Designing a minibinder against a DUF4351 domain-containing protein

The target is a DUF4351 domain-containing protein from a Pseudomonadota bacterium, possibly just one domain of it.

Target sequence: MTFAEKLEARGEARGEARGKAEGRIEGKIEGKAASLEKLIALKFGECPEATIQRLKNATDSELDHWLEQILTANSVETLFQ

The starting binder has 66 residues and three helices: SEEAFRDFLRAARRGGSRPEETAIREVLRILFELGYLIGPDENPRLHRRIERTIDHLEAALRRLQA

Predicted complex (target, then binder):
């Protein structure tokens, strides 16, 4: 089952999520940074301005690394170590 | 991955009435978007971790709705 099919099967915001991802092919790095910012705010209550600026300047590889780490990080500082 | 699941549930408890369900849905929306942005061929480890986290959160949501 593809990821898109999982979204459709759940009926949850599927059109928005799929359309957003497809419309961001050229803005993939920006999309990853926005998602990471949201996850940090959800997990830790806020995303500091210094962290926002760091995400804006990040490479694709850095963003993938931090996305992997957000699932286990205990603080914003631990995330970037 | 169970640890990541529990961490997001802790964040959810701060979200007001029905905080766990609301927070789980918000995290799921973000993770679905990431699954479209991160190709499974490009970064299979991260894509698989996202999928596992989605599965855990969906299971938790089903328990809340039962």
């Amino acid at each position: 089952m593809t990821f898109a099919e999982k979204l459709e099967a759940r009926g949850e915001a599927r059109g928005e999520a799929r359309g957003k991802a497809e419309g961001r092919i050229e803005g993939k790095i920006e999309g990853k940074a926005a998602s990471l910012e949201k996850l940090i705010a959800l997990k830790f209550g806020e995303c500091p301005e210094a962290t926002i600026q760091r995400l804006k300047n990040a490479t694709d590889s850095e963003l993938d690394h931090w996305l992997e780490q957000i699932l286990t990080a205990n603080s914003v500082e631990t995330l970037f170590q | 991955s169970e640890e990541a699941f529990r961490d997001f549930l802790r964040a959810a408890r701060r979200g007001g009435s029905r905080p766990e369900e609301t927070a789980i849905r918000e995290v799921l929306r973000i993770l679905f978007e990431l699954g479209y942005l991160i190709g499974p061929d490009e970064n299979p480890r991260l894509h698989r971790r996202i999928e596992r986290t989605i599965d855990h959160l969906e299971a938790a949501l089903r328990r809340l709705q039962a």

The site is mostly helical. It mixes hydrophobic target residues, including Phe3, Leu39, Leu42, Leu67 and Leu71, with basic Lys28 and Lys32 and acidic Asp60, Asp64 and Glu68. All structures and binding outcomes here are computed, and none has been measured. Each variant changes the incumbent, the best binder so far, and is compared with it.

1. Problem: Is changing Arg29 to Trp, Phe32 to Trp and Ile38 to Lys harmful or helpful? Solution: Very harmful, the prediction suggests. Phe32 originally rests against target Phe3 and Leu7, while the other two only graze the target. The variant has no reliable bound structure, so no single change can be blamed.

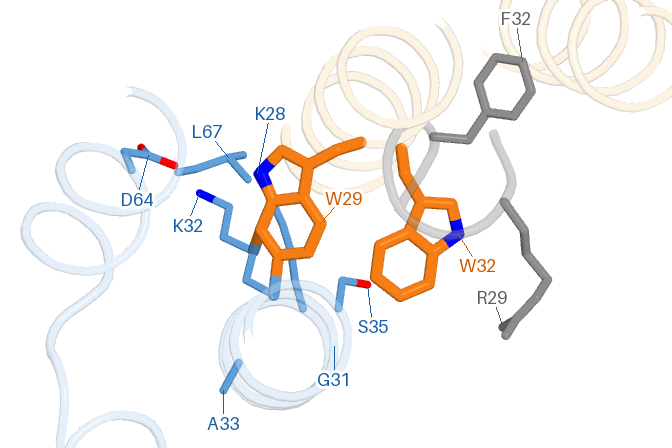
Phe32 to Trp and Arg29 to Trp are shown with target Lys28, Lys32 and Leu67, with old side chains gray, new ones orange and target residues blue. Here and below, any dashes link polar atoms that lie close in one sampled model; a bond that most other predictions lack is treated as absent in the text.

2. Problem: What consequence does Tyr36 to Leu have for binding? Solution: Essentially none is predicted, and the incumbent stays. The tyrosine lies against target Ala4, Ala17, Arg18 and Ala21, whereas leucine finds no lasting partner. The ring's contacts seem dispensable.

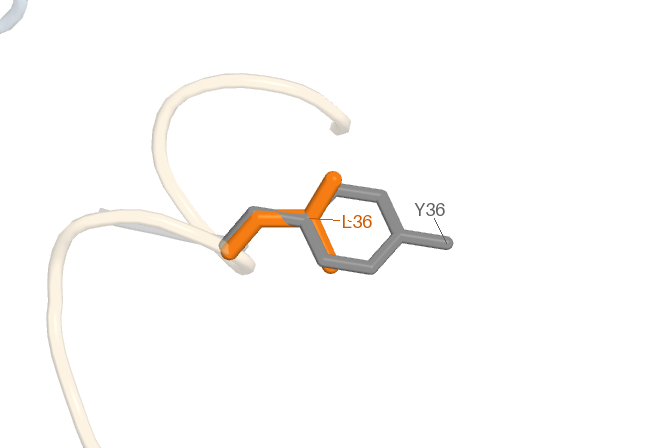
Tyr36 to Leu is shown with the old binder overlaid on the new pose and no target residue near enough to draw.

3. Problem: For Val27 to Asp, Phe32 to Val and Tyr36 to Lys, which way does binding move? Solution: Sharply downward, by prediction. The variant cannot be placed confidently on the target. It removes two aromatic rings and puts a charge where Val27 brushes target Leu39 and Leu42, and any of these could contribute.

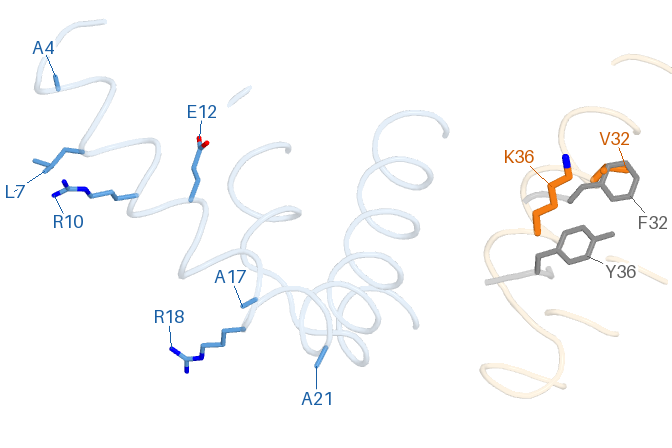
Tyr36 to Lys and Phe32 to Val appear with target Leu7, Ala17 and Arg18.

4. Problem: Is Leu31 to Val harmful or helpful? Solution: Neither, as modelled. Neither side chain keeps contact with the target, so shortening it probably sacrifices little. Binder Phe32 gains a contact with target Arg10, but the incumbent stays.

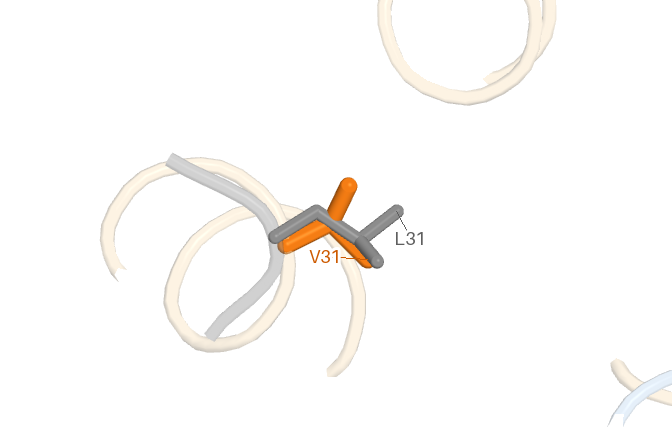
Leu31 to Val is shown with no target residue within drawing range.

5. Problem: What does Leu31 to Tyr do to binding? Solution: Predicted binding becomes stronger, making this the incumbent. Tyrosine reaches target Leu39, suggesting that its longer, aromatic side chain spans a gap that leucine and valine leave open. Binder Ala12 also meets target Leu42, and binder Asp55 forms a salt bridge with target Arg10.

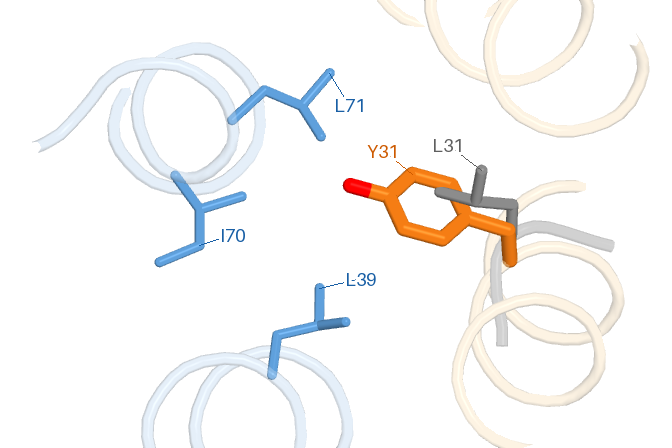
Leu31 to Tyr appears with target Leu39, Ile70 and Leu71.

6. Problem: For Phe8 to Ile, Leu37 to Gly and Leu46 to Phe, in which direction does binding shift? Solution: Far downward, as computed. In the incumbent, Phe8 touches target Leu39, Lys43 and Leu71; Leu37 covers target Lys28, Gly31 and Lys32; and Leu46 meets target Asp64, Leu67 and Glu68. Reshaping three packed side chains at once may explain why no dependable complex emerges.

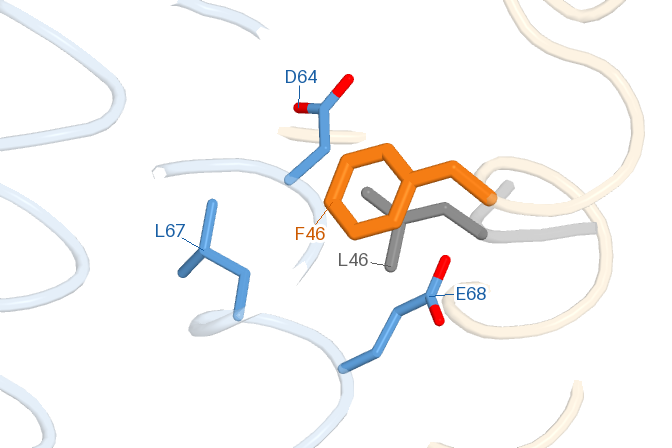
Leu46 to Phe appears with target Asp64, Leu67 and Glu68.

7. Problem: Does Arg18 to Phe harm or help? Solution: Neither, by prediction, so it is not kept. This loop arginine only skims target Leu42, and phenylalanine makes no stable contact. Binder Ala12 loses its packing against Leu42 at no evident cost.

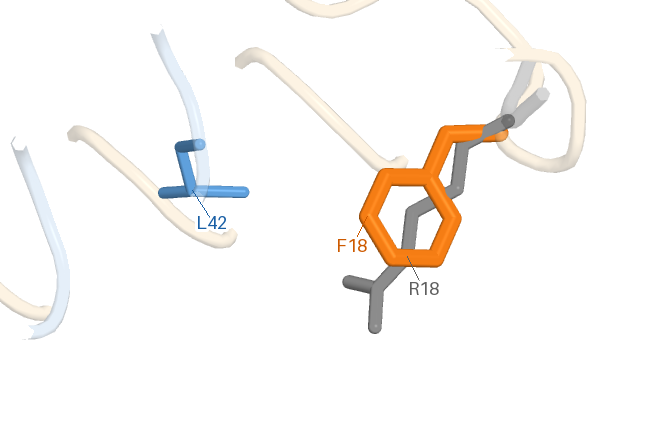
Arg18 to Phe appears with target Leu42, the old binder overlaid on the new pose.

8. Problem: With Tyr31 now present, what consequence does Tyr36 to Leu have? Solution: Predicted binding is about the same, and Tyr36 stays. Tyrosine contacts target Ala4, Leu7, Ala17, Arg18 and Ala21, while leucine this time contacts Phe3, Leu7, Arg18 and Ala21. Either side chain appears to suit this largely nonpolar patch.

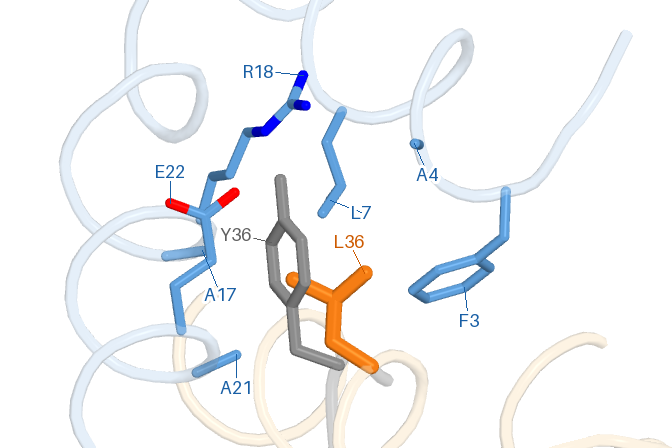
Tyr36 to Leu appears with target Phe3, Leu7, Arg18 and Ala21.

9. Problem: For Glu33 to Phe, Ile38 to Leu and Leu46 to Arg, which way does binding go? Solution: Steeply downward in the prediction, with no trustworthy bound arrangement. The changes remove Glu33's salt bridge to target Lys20, reshape the side chain on target Lys32 and put a charge where Leu46 meets target Leu67. Their effects cannot be separated.

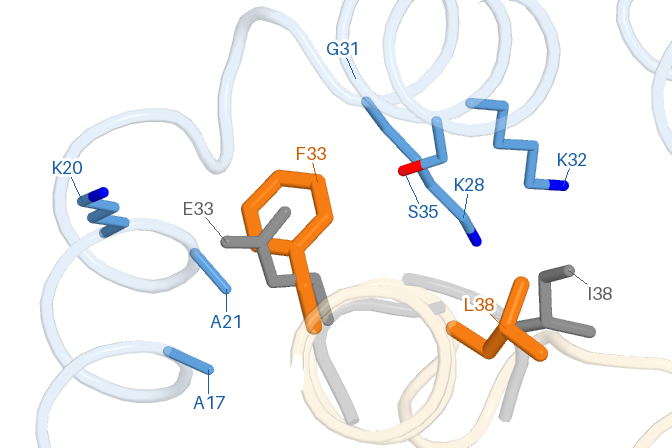
Glu33 to Phe and Ile38 to Leu appear with target Lys20, Lys28 and Lys32.

10. Problem: Is Ile30 to Val harmful or helpful? Solution: Helpful, as modelled, and Val30 joins the incumbent. Both side chains, on the second helix, sit against target Ser35, Lys38 and Leu39, so these contacts do not explain the gain. A new salt bridge from binder Glu33 to target Lys38 may contribute.

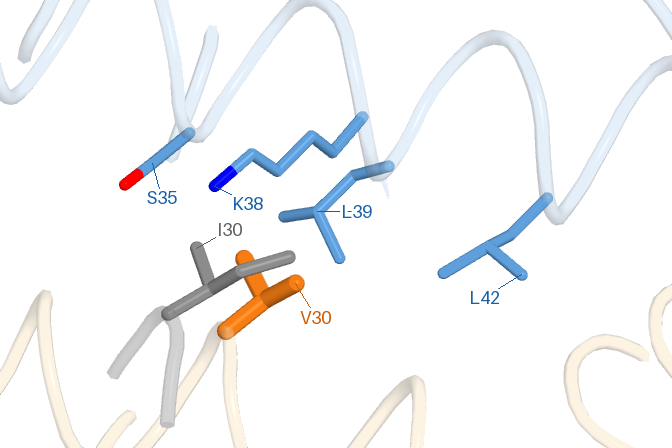
Ile30 to Val appears with target Ser35, Lys38, Leu39 and Leu42.

11. Problem: What do Ala4 to Ser, Ala11 to Asp and Arg45 to Glu do to binding? Solution: It is predicted to weaken. Position 4 shifts from target Leu71 to Thr72, while position 11 stays on target Lys43. Arg45's salt bridge to target Glu68 disappears, as does binder Arg49's hydrogen bond to that residue's backbone. Reversing a charge near an acidic patch is a plausible cause, though not an isolated one.

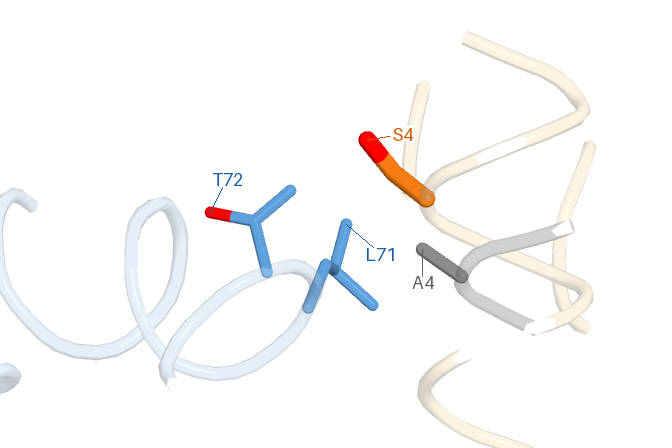
Ala4 to Ser appears with target Leu71 and Thr72.

12. Problem: For Glu42 to Trp, what is the direction of any change in binding? Solution: Downward: predicted binding deteriorates. This loop glutamate forms salt bridges with target Lys28 and Lys32, although it also lies near acidic Asp60 and Asp64. Tryptophan merely leans on Asp60, suggesting that the bridges are worth more than relief from repulsion.

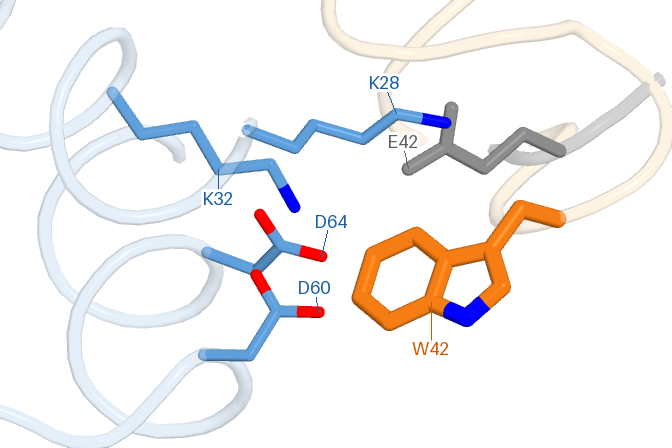
Glu42 to Trp appears with target Lys28, Lys32, Asp60 and Asp64.

13. Problem: Is Leu46 to Asn harmful or helpful? Solution: Very harmful, by prediction, leaving no convincing complex. From the third helix, leucine fits against target Asp64, Leu67 and Glu68. A polar amide probably cannot replace its hydrophobic packing on Leu67 and the carbon portions of the acidic residues.

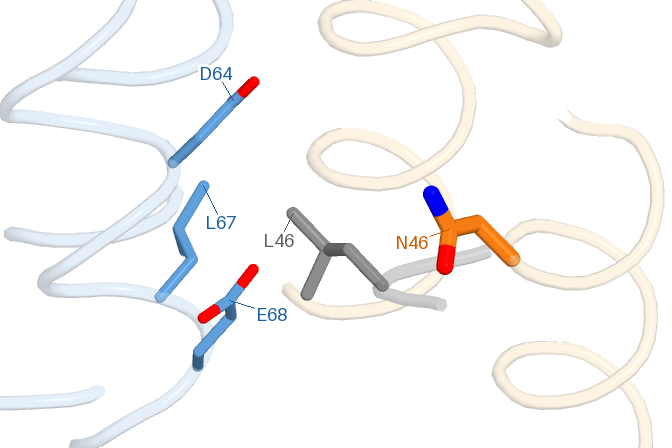
Leu46 to Asn appears with target Asp64, Leu67 and Glu68, the variant overlaid on the earlier pose.

14. Problem: What consequence do Ala12 to Asp, Leu46 to Ile and Ile54 to Ala have? Solution: Computed binding becomes much weaker. Asp12 loses a faint touch on target Leu42, Ala54 still meets target Phe3, and Ile46 misses target Leu67. Binder Phe8 also leaves target Leu39 and Leu71, and binder Arg29 approaches the like charge of target Arg10. Leucine's shape may matter at 46, but the accompanying changes leave that uncertain.

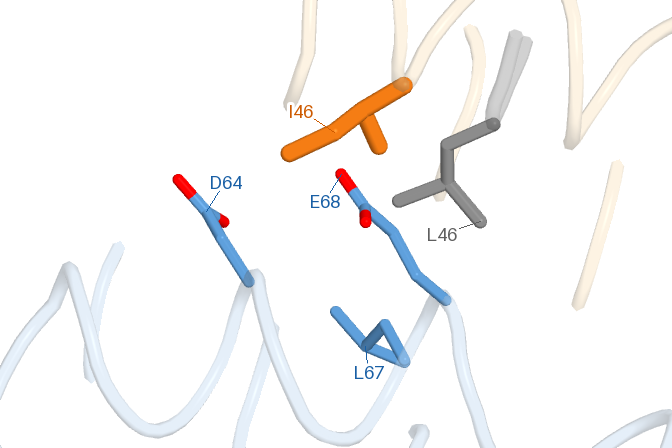
Leu46 to Ile appears with target Asp64, Leu67 and Glu68.

15. Problem: For Ile54 to Val, which way does binding move? Solution: No clear shift is predicted, so the incumbent stands. Valine keeps the contact with target Phe3, which apparently tolerates a smaller partner. New contacts from binder Phe32 to target Phe3 and Lys6, and from binder Glu58 to Lys6, bring no evident benefit.

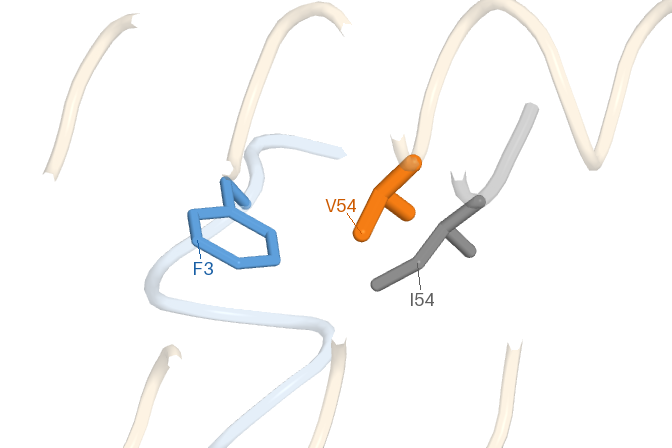
Ile54 to Val appears with target Phe3.

16. Problem: Is changing Gly15 to Ala, Ser17 to Asp and Ala23 to Leu harmful or helpful? Solution: Helpful, according to the prediction, and all three are kept. Ala15 gains contact with target Phe44, Leu23 brushes target Leu42, and loop position 17 still has no steady partner. Binder Phe8 loses contact with target Leu39. Extra nonpolar contact and alanine's preference for helices may help, but no change earns the credit alone.

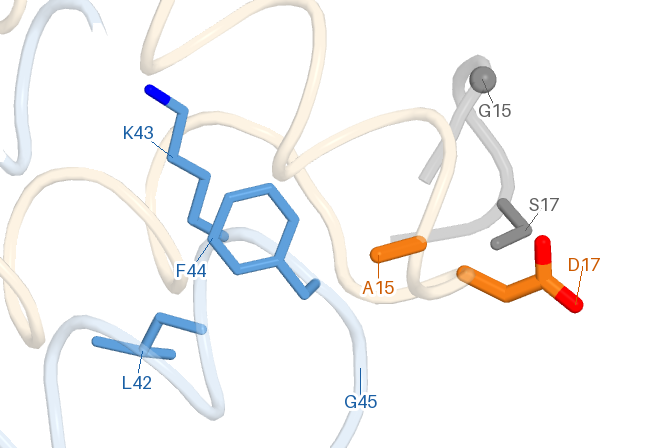
Gly15 to Ala and Ser17 to Asp appear with target Leu42, Lys43 and Phe44, the old binder overlaid on the new pose.

Variant 16 is the best design, carrying Ala15, Asp17, Leu23, Val30 and Tyr31. Its interface is modelled with confidence, and it is predicted to bind far better than the start.

Final sequence: SEEAFRDFLRAARRAGDRPEETLIREVLRVYFELGYLIGPDENPRLHRRIERTIDHLEAALRRLQA

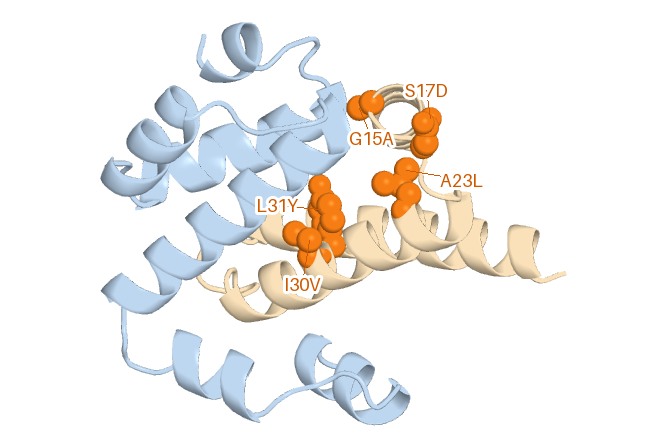
The final complex shows the target in pale blue, the binder in pale orange and the changed side chains as orange spheres.

The predictions favor a binder with leucine at 46, glutamate at 42 to pair with target Lys28 and Lys32, and both a long aromatic tyrosine at 31 and a compact valine at 30 against target Leu39. Ala15, Asp17 and Leu23 are favored as a group. Binder Phe8, Phe32 and Leu37 supply further hydrophobic packing, though they are tested only in combinations. Binder positions 18, 36 and 54 tolerate phenylalanine, leucine and valine, respectively. The predictions argue against polar asparagine at 46, against trading the charge at 42 for bulk and, less certainly, against adding charges beside the target's leucines or an acid near its Glu68.